# Changes to a minibinder against a Verrucomicrobiota FkbM methyltransferase domain

The target is a methyltransferase FkbM domain-containing protein from a Verrucomicrobiota bacterium.

Target sequence: MSGLFIPSNYQTQCCSASWAGAALILIADPVKIARFEKLRPHDQNICAAVADTPHDMVYLEYPRGFTNRIANPGEEDLLSGCGEKPLKATPIRMTTLTDIIEQSAFQGQHFHYLNIDCEGQDLSVLKGLDFFRYSPHLITMEAWTKTDQAELTAFLHCLGYQLTDIVRITLFFNKCPASVV

Starting binder sequence: RRRFFRSSSGNVLVMIFPLPISQSKLTQLIKKVYEELEERRDDDDDDEDDDRFDRLLFYDLLFDDLGEEALR

This is the structural model for those sequences.
């Protein structure tokens, strides 16, 4: 475990740097976000579930918390080979990335980098971002199959991004100059 | 695949950098961080959700590199 994070190690007195962190971190799971709040107190950490449109869903919590998930209507438990049952089911409100940014300390600000790690919901997250208002220079996300990669590439290409690098399964999409139409 | 645990809880990182940095340099720094993270990846992490730990390491490496660039 590393010690203090960079902002705490290099913090200097400055009249406008009170929120010092360079990151907005969104995590739907309250256990995971609480860990980030402890270890990254200078960033803005928000417990939020992100999708393409606002809507209500159910959040399922399991004994082994890493299998916590958002339930879909009619979804069967694909992880249950031995009958694991959720410990509890709670209402959760899905929101959009644009709406969360508008409620954050970063409202209206340009940001350079967007990393998406939502395992199968990455495209939904992108569809909830207004790229005319918020278009990062670099977007990274994972694609496990060529089909997933092609879908993400086609979507982002229409928004002025090109796939420029791949590190194992991580795709790097860079914003093209405005001459791309 | 051993990492087919479905986590539908989203992790989304939005970074705001008040410092001037070219798109090419940003890409190189992030790429370097991912390459370093891949060198550290544990083959046996499929029994637990270590995603949040890897994410903390990812952010530590990223902010180290960006902090050094900011002091340039």
């Amino acid at each position: 475990m590393s010690g203090l994070f960079i902002p705490s190690n290099y913090q200097t007195q400055c009249c406008s740097a009170s929120w010092a962190g360079a990151a907005l971190i969104l995590i739907a799971d309250p256990v995971k976000i609480a860990r980030f709040e402890k270890l990254r107190p200078h960033d803005q950490n928000i417990c939020a579930a992100v999708a393409d449109t606002p809507h209500d869903m159910v959040y399922l919590e399991y004994p082994r918390g890493f299998t916590n998930r958002i339930a879909n209507p009619g979804e069967e438990d694909l992880l249950s080979g031995c009958g694991e049952k959720p410990l509890k089911a709670t209402p959760i409100r899905m929101t959009t990335l644009t709406d969360i940014i508008e409620q954050s300390a970063f409202q209206g600000q340009h940001f350079h980098y967007l990393n998406i790690d939502c395992e199968g919901q990455d495209l939904s997250v992108l569809k909830g971002l207004d790229f005319f208002r918020y278009s990062p220079h670099l977007i990274t996300m994972e694609a496990w199959t060529k089909t997933d990669q092609a879908e993400l590439t086609a979507f982002l290409h229409c928004l002025g991004y090109q796939l420029t690098d791949i590190v194992r399964i991580t795709l790097f999409f860079n914003k093209c100059p405005a001459s791309v139409v | 695949r051993r990492r087919f645990f479905r986590s539908s809880s989203g992790n989304v990182l939005v970074m705001i950098f008040p410092l001037p940095i070219s798109q090419s340099k940003l890409t190189q720094l992030i790429k370097k961080v991912y390459e370093e993270l891949e060198e550290r990846r544990d083959d046996d992490d499929d029994d637990e959700d270590d995603d949040r730990f890897d994410r903390l390491l990812f952010y530590d490496l990223l902010f180290d590199d960006l902090g050094e660039e900011a002091l340039r």

All structures and binding outcomes described here are computed predictions rather than measurements.

## Phe63Tyr

Phe63Tyr, in the binder's second helix, scores level with the starting sequence, which remains the working design. Tyrosine keeps phenylalanine's contact with target Arg40, adds a hydrogen bond to it and reaches target Ala22, without evident benefit.

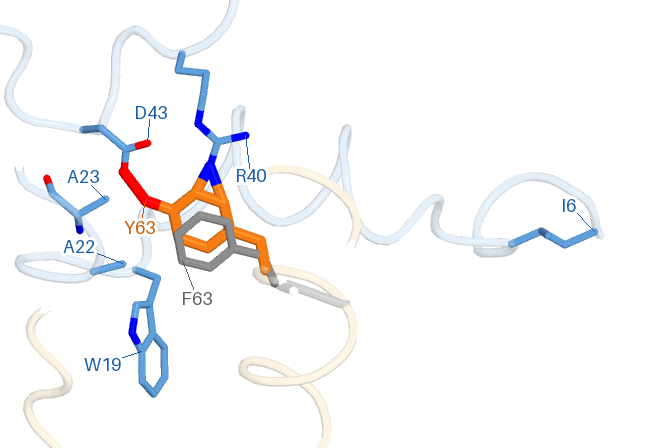
Phe63Tyr, with the old side chain gray, the new one orange and target residues, including Ala22 and Arg40, blue. In every panel, a dashed line is a polar contact in that particular model; some don't hold up in repeat predictions, and the text doesn't count them.

## Phe4Asn, Gly10Leu, Met15Glu and Phe63Leu

Together, Phe4Asn, Gly10Leu, Met15Glu and Phe63Leu leave predicted affinity about the same and are dropped. Binder loop positions 4 and 10 make no firm contact before or after. On the strand, Glu15 preserves methionine's backbone hydrogen bonds to target His112 and Tyr113, while Leu63 still meets target Arg40.

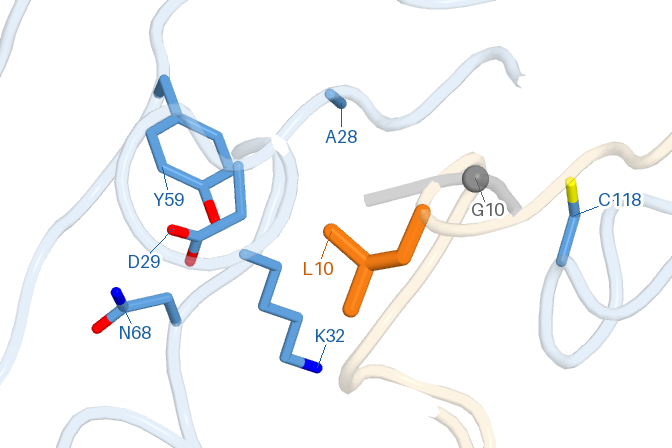
Gly10Leu near target Ala28, Asp29 and Cys118.

## Glu35Gln

The predicted effect of Glu35Gln, in the first helix, is neutral, so glutamate stays. Both side chains rest against target Val167, suggesting that the charge matters little here.

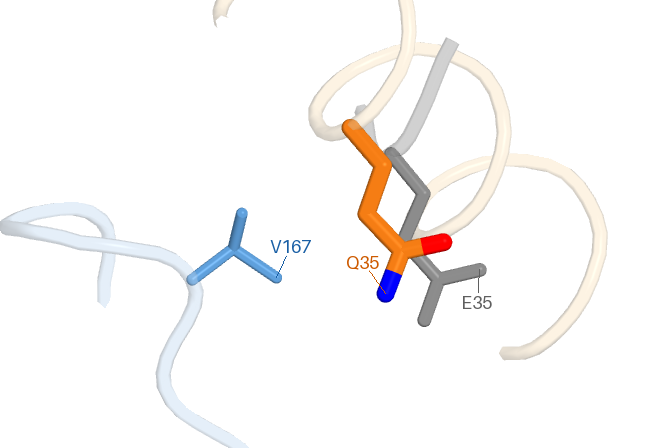
Glu35Gln beside target Val167.

## Asn11Gly, Glu48Asp, Asp49Glu and Leu56Phe

A candidate combining Asn11Gly, Glu48Asp, Asp49Glu and Leu56Phe roughly matches the working design and is set aside. Gly11 loses asparagine's contact with target Ile27 but keeps its backbone bond to Asp117. In the second helix, the exchanged acids remain peripheral, and Phe56 adds target Arg35 to leucine's partners, Phe36 and Leu39.

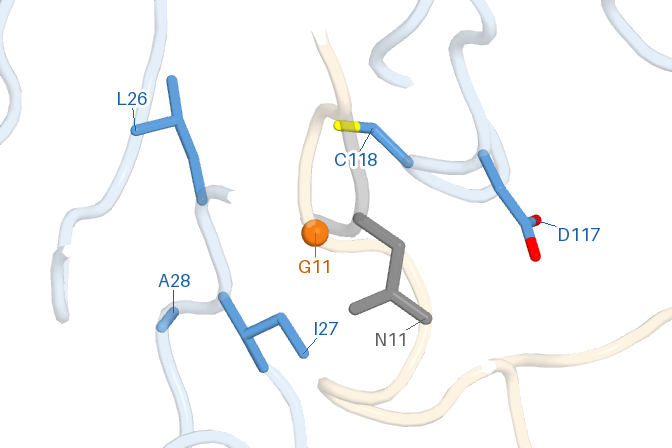
Asn11Gly near target Ile27 and Asp117.

## Ile16Thr and Leu26Arg

Predicted affinity holds steady with Ile16Thr and Leu26Arg, and neither is kept. As the binder repositions, Thr16 gives up target Phe106 and gains a hydrogen bond to the Ala22 backbone. Binder Arg26 similarly trades target Leu138 for a hydrogen bond to His137. The polar gains may offset the hydrophobic losses.

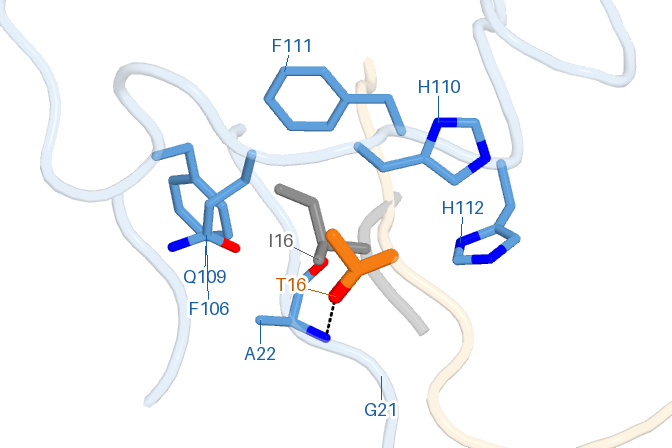
Ile16Thr among target Ala22, Phe106 and Phe111.

## Val12Phe, Ile16Leu, Asp49Glu and Phe53Asp

Val12Phe, Ile16Leu, Asp49Glu and Phe53Asp have no clear net predicted effect, so the working design stands. The binder strand nevertheless slips by one residue. Phe12 takes over the backbone bond to target Asp117, binder Leu13 replaces Val12 opposite target Leu26, and position 16 moves from target Ala22 to His112 and Tyr113. In the second helix, Glu49 lies free and Asp53 gains a salt bridge to target Arg35.

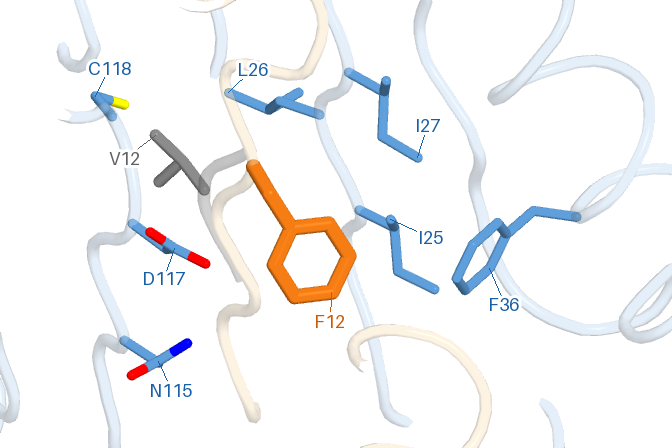
Val12Phe near target Ile25, Ile27, Phe36 and Asp117.

## Leu13Ile and Glu38Tyr

With Leu13Ile and Glu38Tyr, predicted affinity increases, and this candidate becomes the working design. The strand again slips, taking position 13 from polar target Asn115 into a hydrophobic pocket of Leu26, Val50, Leu97, Cys118 and Val125. Isoleucine's branched side chain generally suits both strands and such pockets. On the first helix, Tyr38 exchanges a salt bridge to target Arg168 for contact along Val167, Arg168 and Ile169 and a hydrogen bond to Thr170.

Neither change is isolated, and since a similar slip accompanies the previous neutral outcome, the new alignment alone may not suffice.

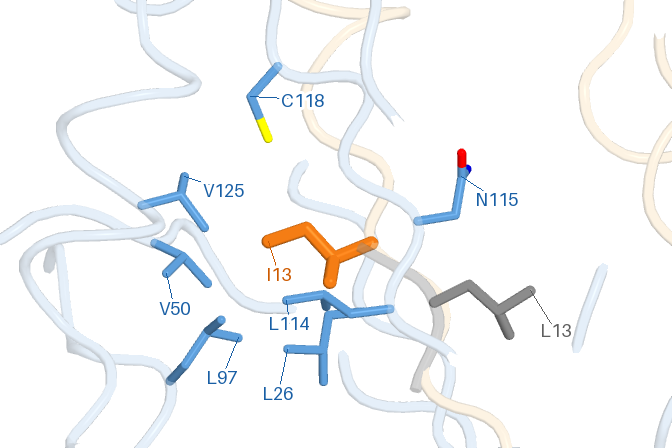
Leu13Ile with target Leu26, Val50, Asn115 and Val125.

## Gln23Pro

Gln23Pro scores on a par with the working design and is not adopted. Proline, early in the first helix, still touches target His137 but loses glutamine's hydrogen bonds to His137, Asn174 and Lys175. Those bonds appear dispensable.

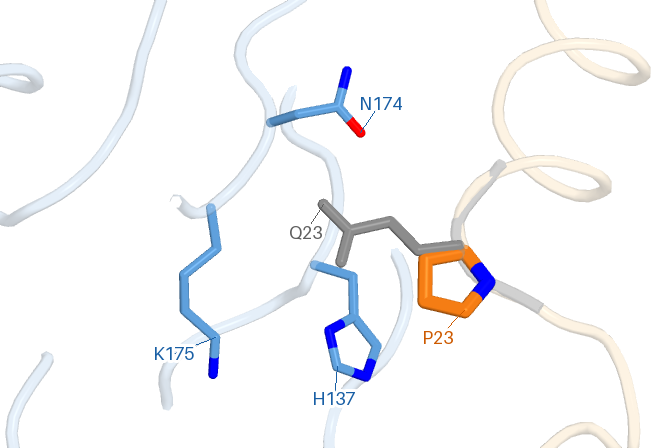
Gln23Pro beside target His137, Asn174 and Lys175.

## Phe4Gly, Ser9Thr, Glu48Asp and Asp54Pro

The combined predicted effect of Phe4Gly, Ser9Thr, Glu48Asp and Asp54Pro is neutral, and none is retained. Where serine only grazes the target, Thr9 hydrogen-bonds to target Lys32 and lies against Phe66 and Asn68. Pro54 removes a salt bridge to target Arg35 and may strain the second helix, possibly cancelling that gain. Binder positions 4 and 48 remain largely uninvolved.

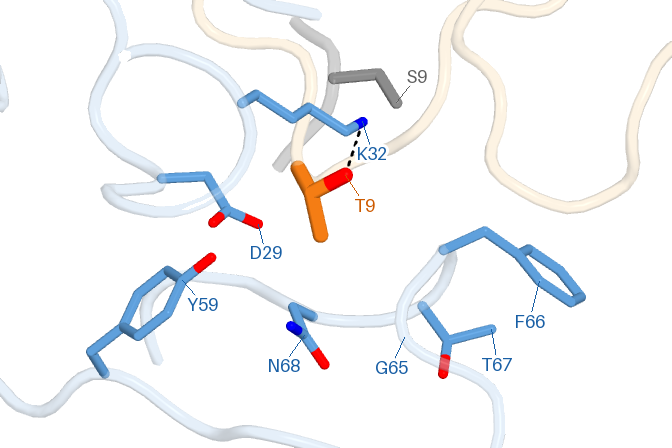
Ser9Thr near target Lys32, Phe66 and Asn68.

## Phe17Pro

Phe17Pro, just past the strand, scores above the working design and is carried forward. Phenylalanine has a backbone bond to target Ala22 and touches Leu24, Phe106, Gln109 and Phe111, whereas proline keeps only Phe106. Although binder Tyr59 gains a hydrogen bond to target Asn115, the contacts do not readily explain the improvement. Proline may stiffen the loop in a favorable shape.

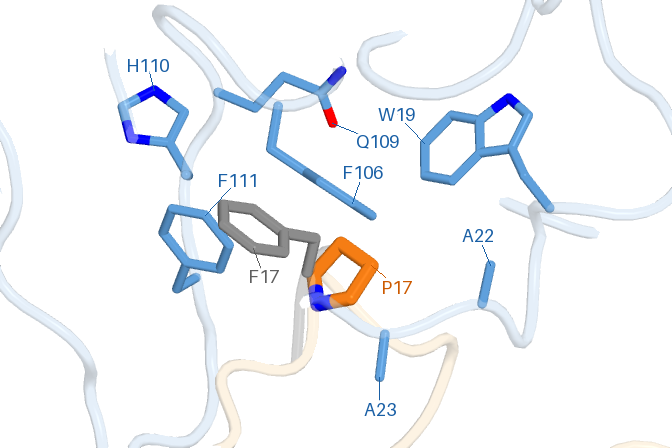
Phe17Pro among target Ala22, Phe106 and Phe111.

## Ile16Gly

Predicted affinity decreases with Ile16Gly, so isoleucine stays. It forms backbone bonds to target His112 and Tyr113 and leans on the latter, while glycine makes only glancing contacts and the binder moves. Threonine and leucine are tolerated here in earlier combinations, which suggests that glycine's flexibility or missing side chain loosens the strand's end.

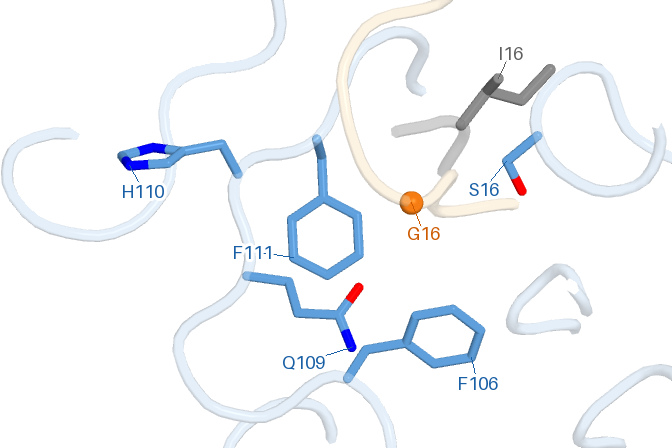
Ile16Gly near target Phe106 and Phe111, with the old binder superimposed on the new pose.

## Val14Ile, Asp44Ser, Arg52Trp and Asp60Val

For Val14Ile, Asp44Ser, Arg52Trp and Asp60Val, the predicted effect is positive, and all four enter the working design. Ile14 keeps valine's contacts with target Ile25 and Asn115, and loop position 44 stays free. In the second helix, Trp52 replaces an unengaged arginine and settles against target Ile27, Lys32 and Phe36. Val60 meets target Tyr10 and Cys14, whereas aspartate only brushes Leu39. Added hydrophobic burial is a plausible cause, though no single change can be credited.

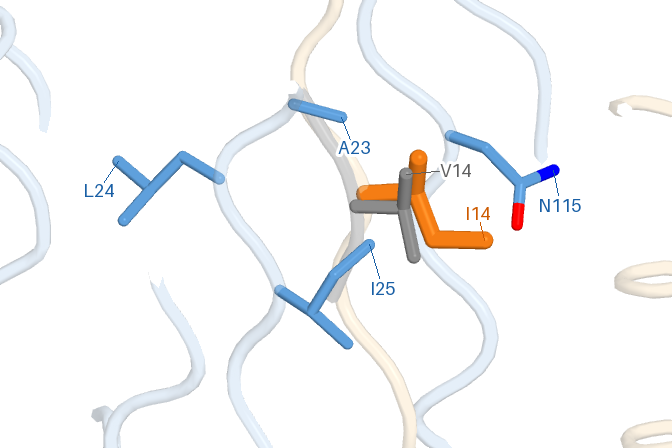
Val14Ile beside target Ile25 and Asn115.

## Phe4Leu, Ser8Gln, Leu19Glu and Arg55Gln

The candidate carrying Phe4Leu, Ser8Gln, Leu19Glu and Arg55Gln scores far below the working design and is discarded. Position 4 stays unengaged, but Gln8 loses serine's hydrogen bond to the target Ile70 backbone, Glu19 abandons leucine's contact with target Trp19, and neutral Gln55 cannot form arginine's salt bridge to target Asp117. The binder also moves, separating its Arg6 from target Glu119. Any of these losses could contribute.

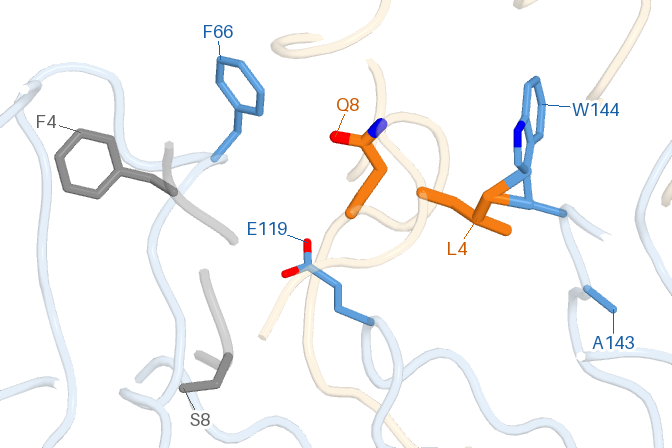
Ser8Gln and Phe4Leu with target Phe66, Glu119 and Trp144, the old binder overlaid on the new pose.

## Gly67Ile

Gly67Ile, late in the second helix, has a negative predicted effect and is rejected. Isoleucine makes fuller contact with target Trp19 than glycine does, but the binder resettles and its N-terminal loop loses polar links to target Phe66, Ile70 and Glu119. Bulk here may displace contacts elsewhere.

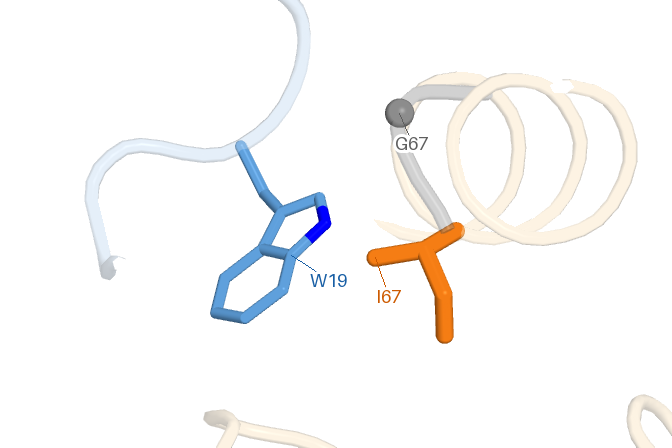
Gly67Ile beside target Trp19, with the old binder superimposed on the new pose.

## Leu56Phe and Phe58Met

Under Leu56Phe and Phe58Met, predicted affinity decreases sharply, and the working design is kept. Phe56 extends leucine's contact with target Phe36 to Leu39 and Arg40. Met58, however, only skims target Asn115, whereas the original ring covers both Tyr113 and Asn115. The earlier neutral candidate containing Leu56Phe points toward the lost ring as the cause, but it predates the strand slip and Trp52, so crowding at position 56 remains possible.

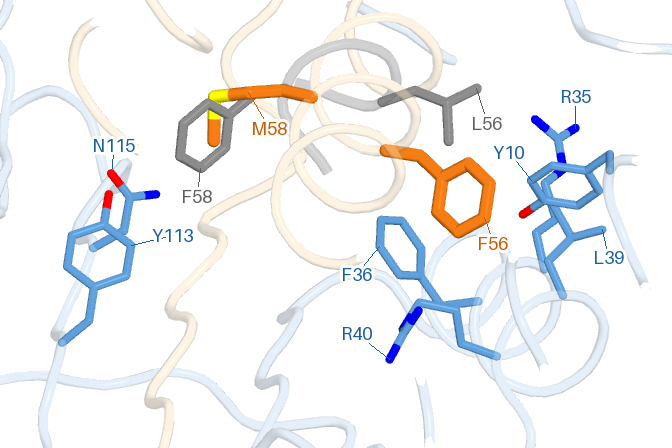
Leu56Phe and Phe58Met with target Phe36, Leu39, Tyr113 and Asn115.

## Phe4Tyr, Arg6Asn, Arg55His and Leu62Val

Phe4Tyr, Arg6Asn, Arg55His and Leu62Val together score below the working design and are not kept. Asn6 loses the salt bridge to target Glu119, His55 replaces the one to target Asp117 with a hydrogen bond, and the shorter Val62 no longer reaches target Tyr113. Position 4 remains free. Weaker charge pairing and reduced packing may both matter.

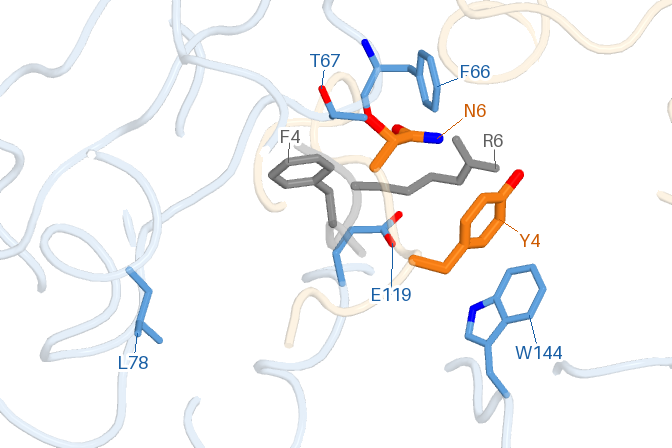
Arg6Asn and Phe4Tyr with target Phe66, Glu119 and Trp144.

## The resulting design

The best design carries Leu13Ile, Val14Ile, Phe17Pro, Glu38Tyr, Asp44Ser, Arg52Trp and Asp60Val. It scores far above the start, and its interface is predicted with confidence.

Final binder sequence: RRRFFRSSSGNVIIMIPPLPISQSKLTQLIKKVYEELYERRDDSDDDEDDDWFDRLLFYVLLFDDLGEEALR

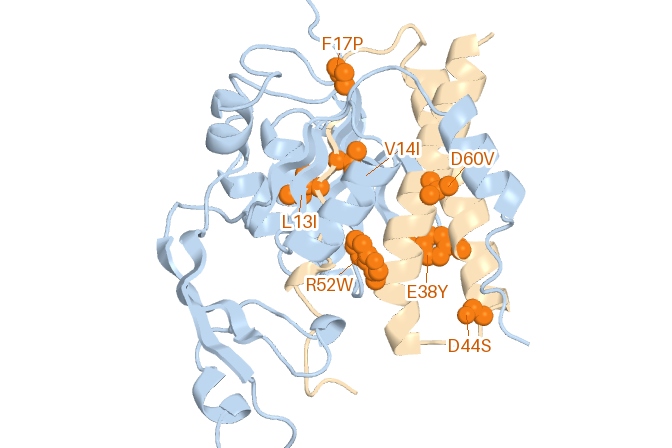
The final complex, with the target pale blue, the binder pale orange and side chains that differ from the start as orange spheres.

The predictions favor a hydrophobic binder strand at positions 12 to 16, with its backbone paired to target Leu24 and Leu26 on one side and His112, Tyr113, Asn115 and Asp117 on the other. Binder Ile13 and Met15 fill hydrophobic pockets, and proline is preferred to phenylalanine at 17. On the first helix, Ile30, Lys31, Tyr34 and Tyr38 cover the target surface around Val167, Thr170 and Phe172, while positions 23 and 35 tolerate the changes tried.

On the second helix, the favored pattern is largely aromatic and aliphatic: Trp52, Leu56 and Tyr59 against target Phe36, Phe58 and Leu62 against target Tyr113, and Val60 against target Tyr10. Arginines at binder positions 6 and 55 complement target Glu119 and Asp117, while a small polar residue at 8 and a hydrophobic one at 19 appear to secure the loops. Most of these preferences are inferred from grouped changes or from contacts alone.

The predictions disfavor glycine at binder position 16, isoleucine's bulk at 67, and combinations that remove the interface arginines or the ring at 58. Extra hydrogen bonds and larger side chains do not by themselves ensure higher predicted affinity.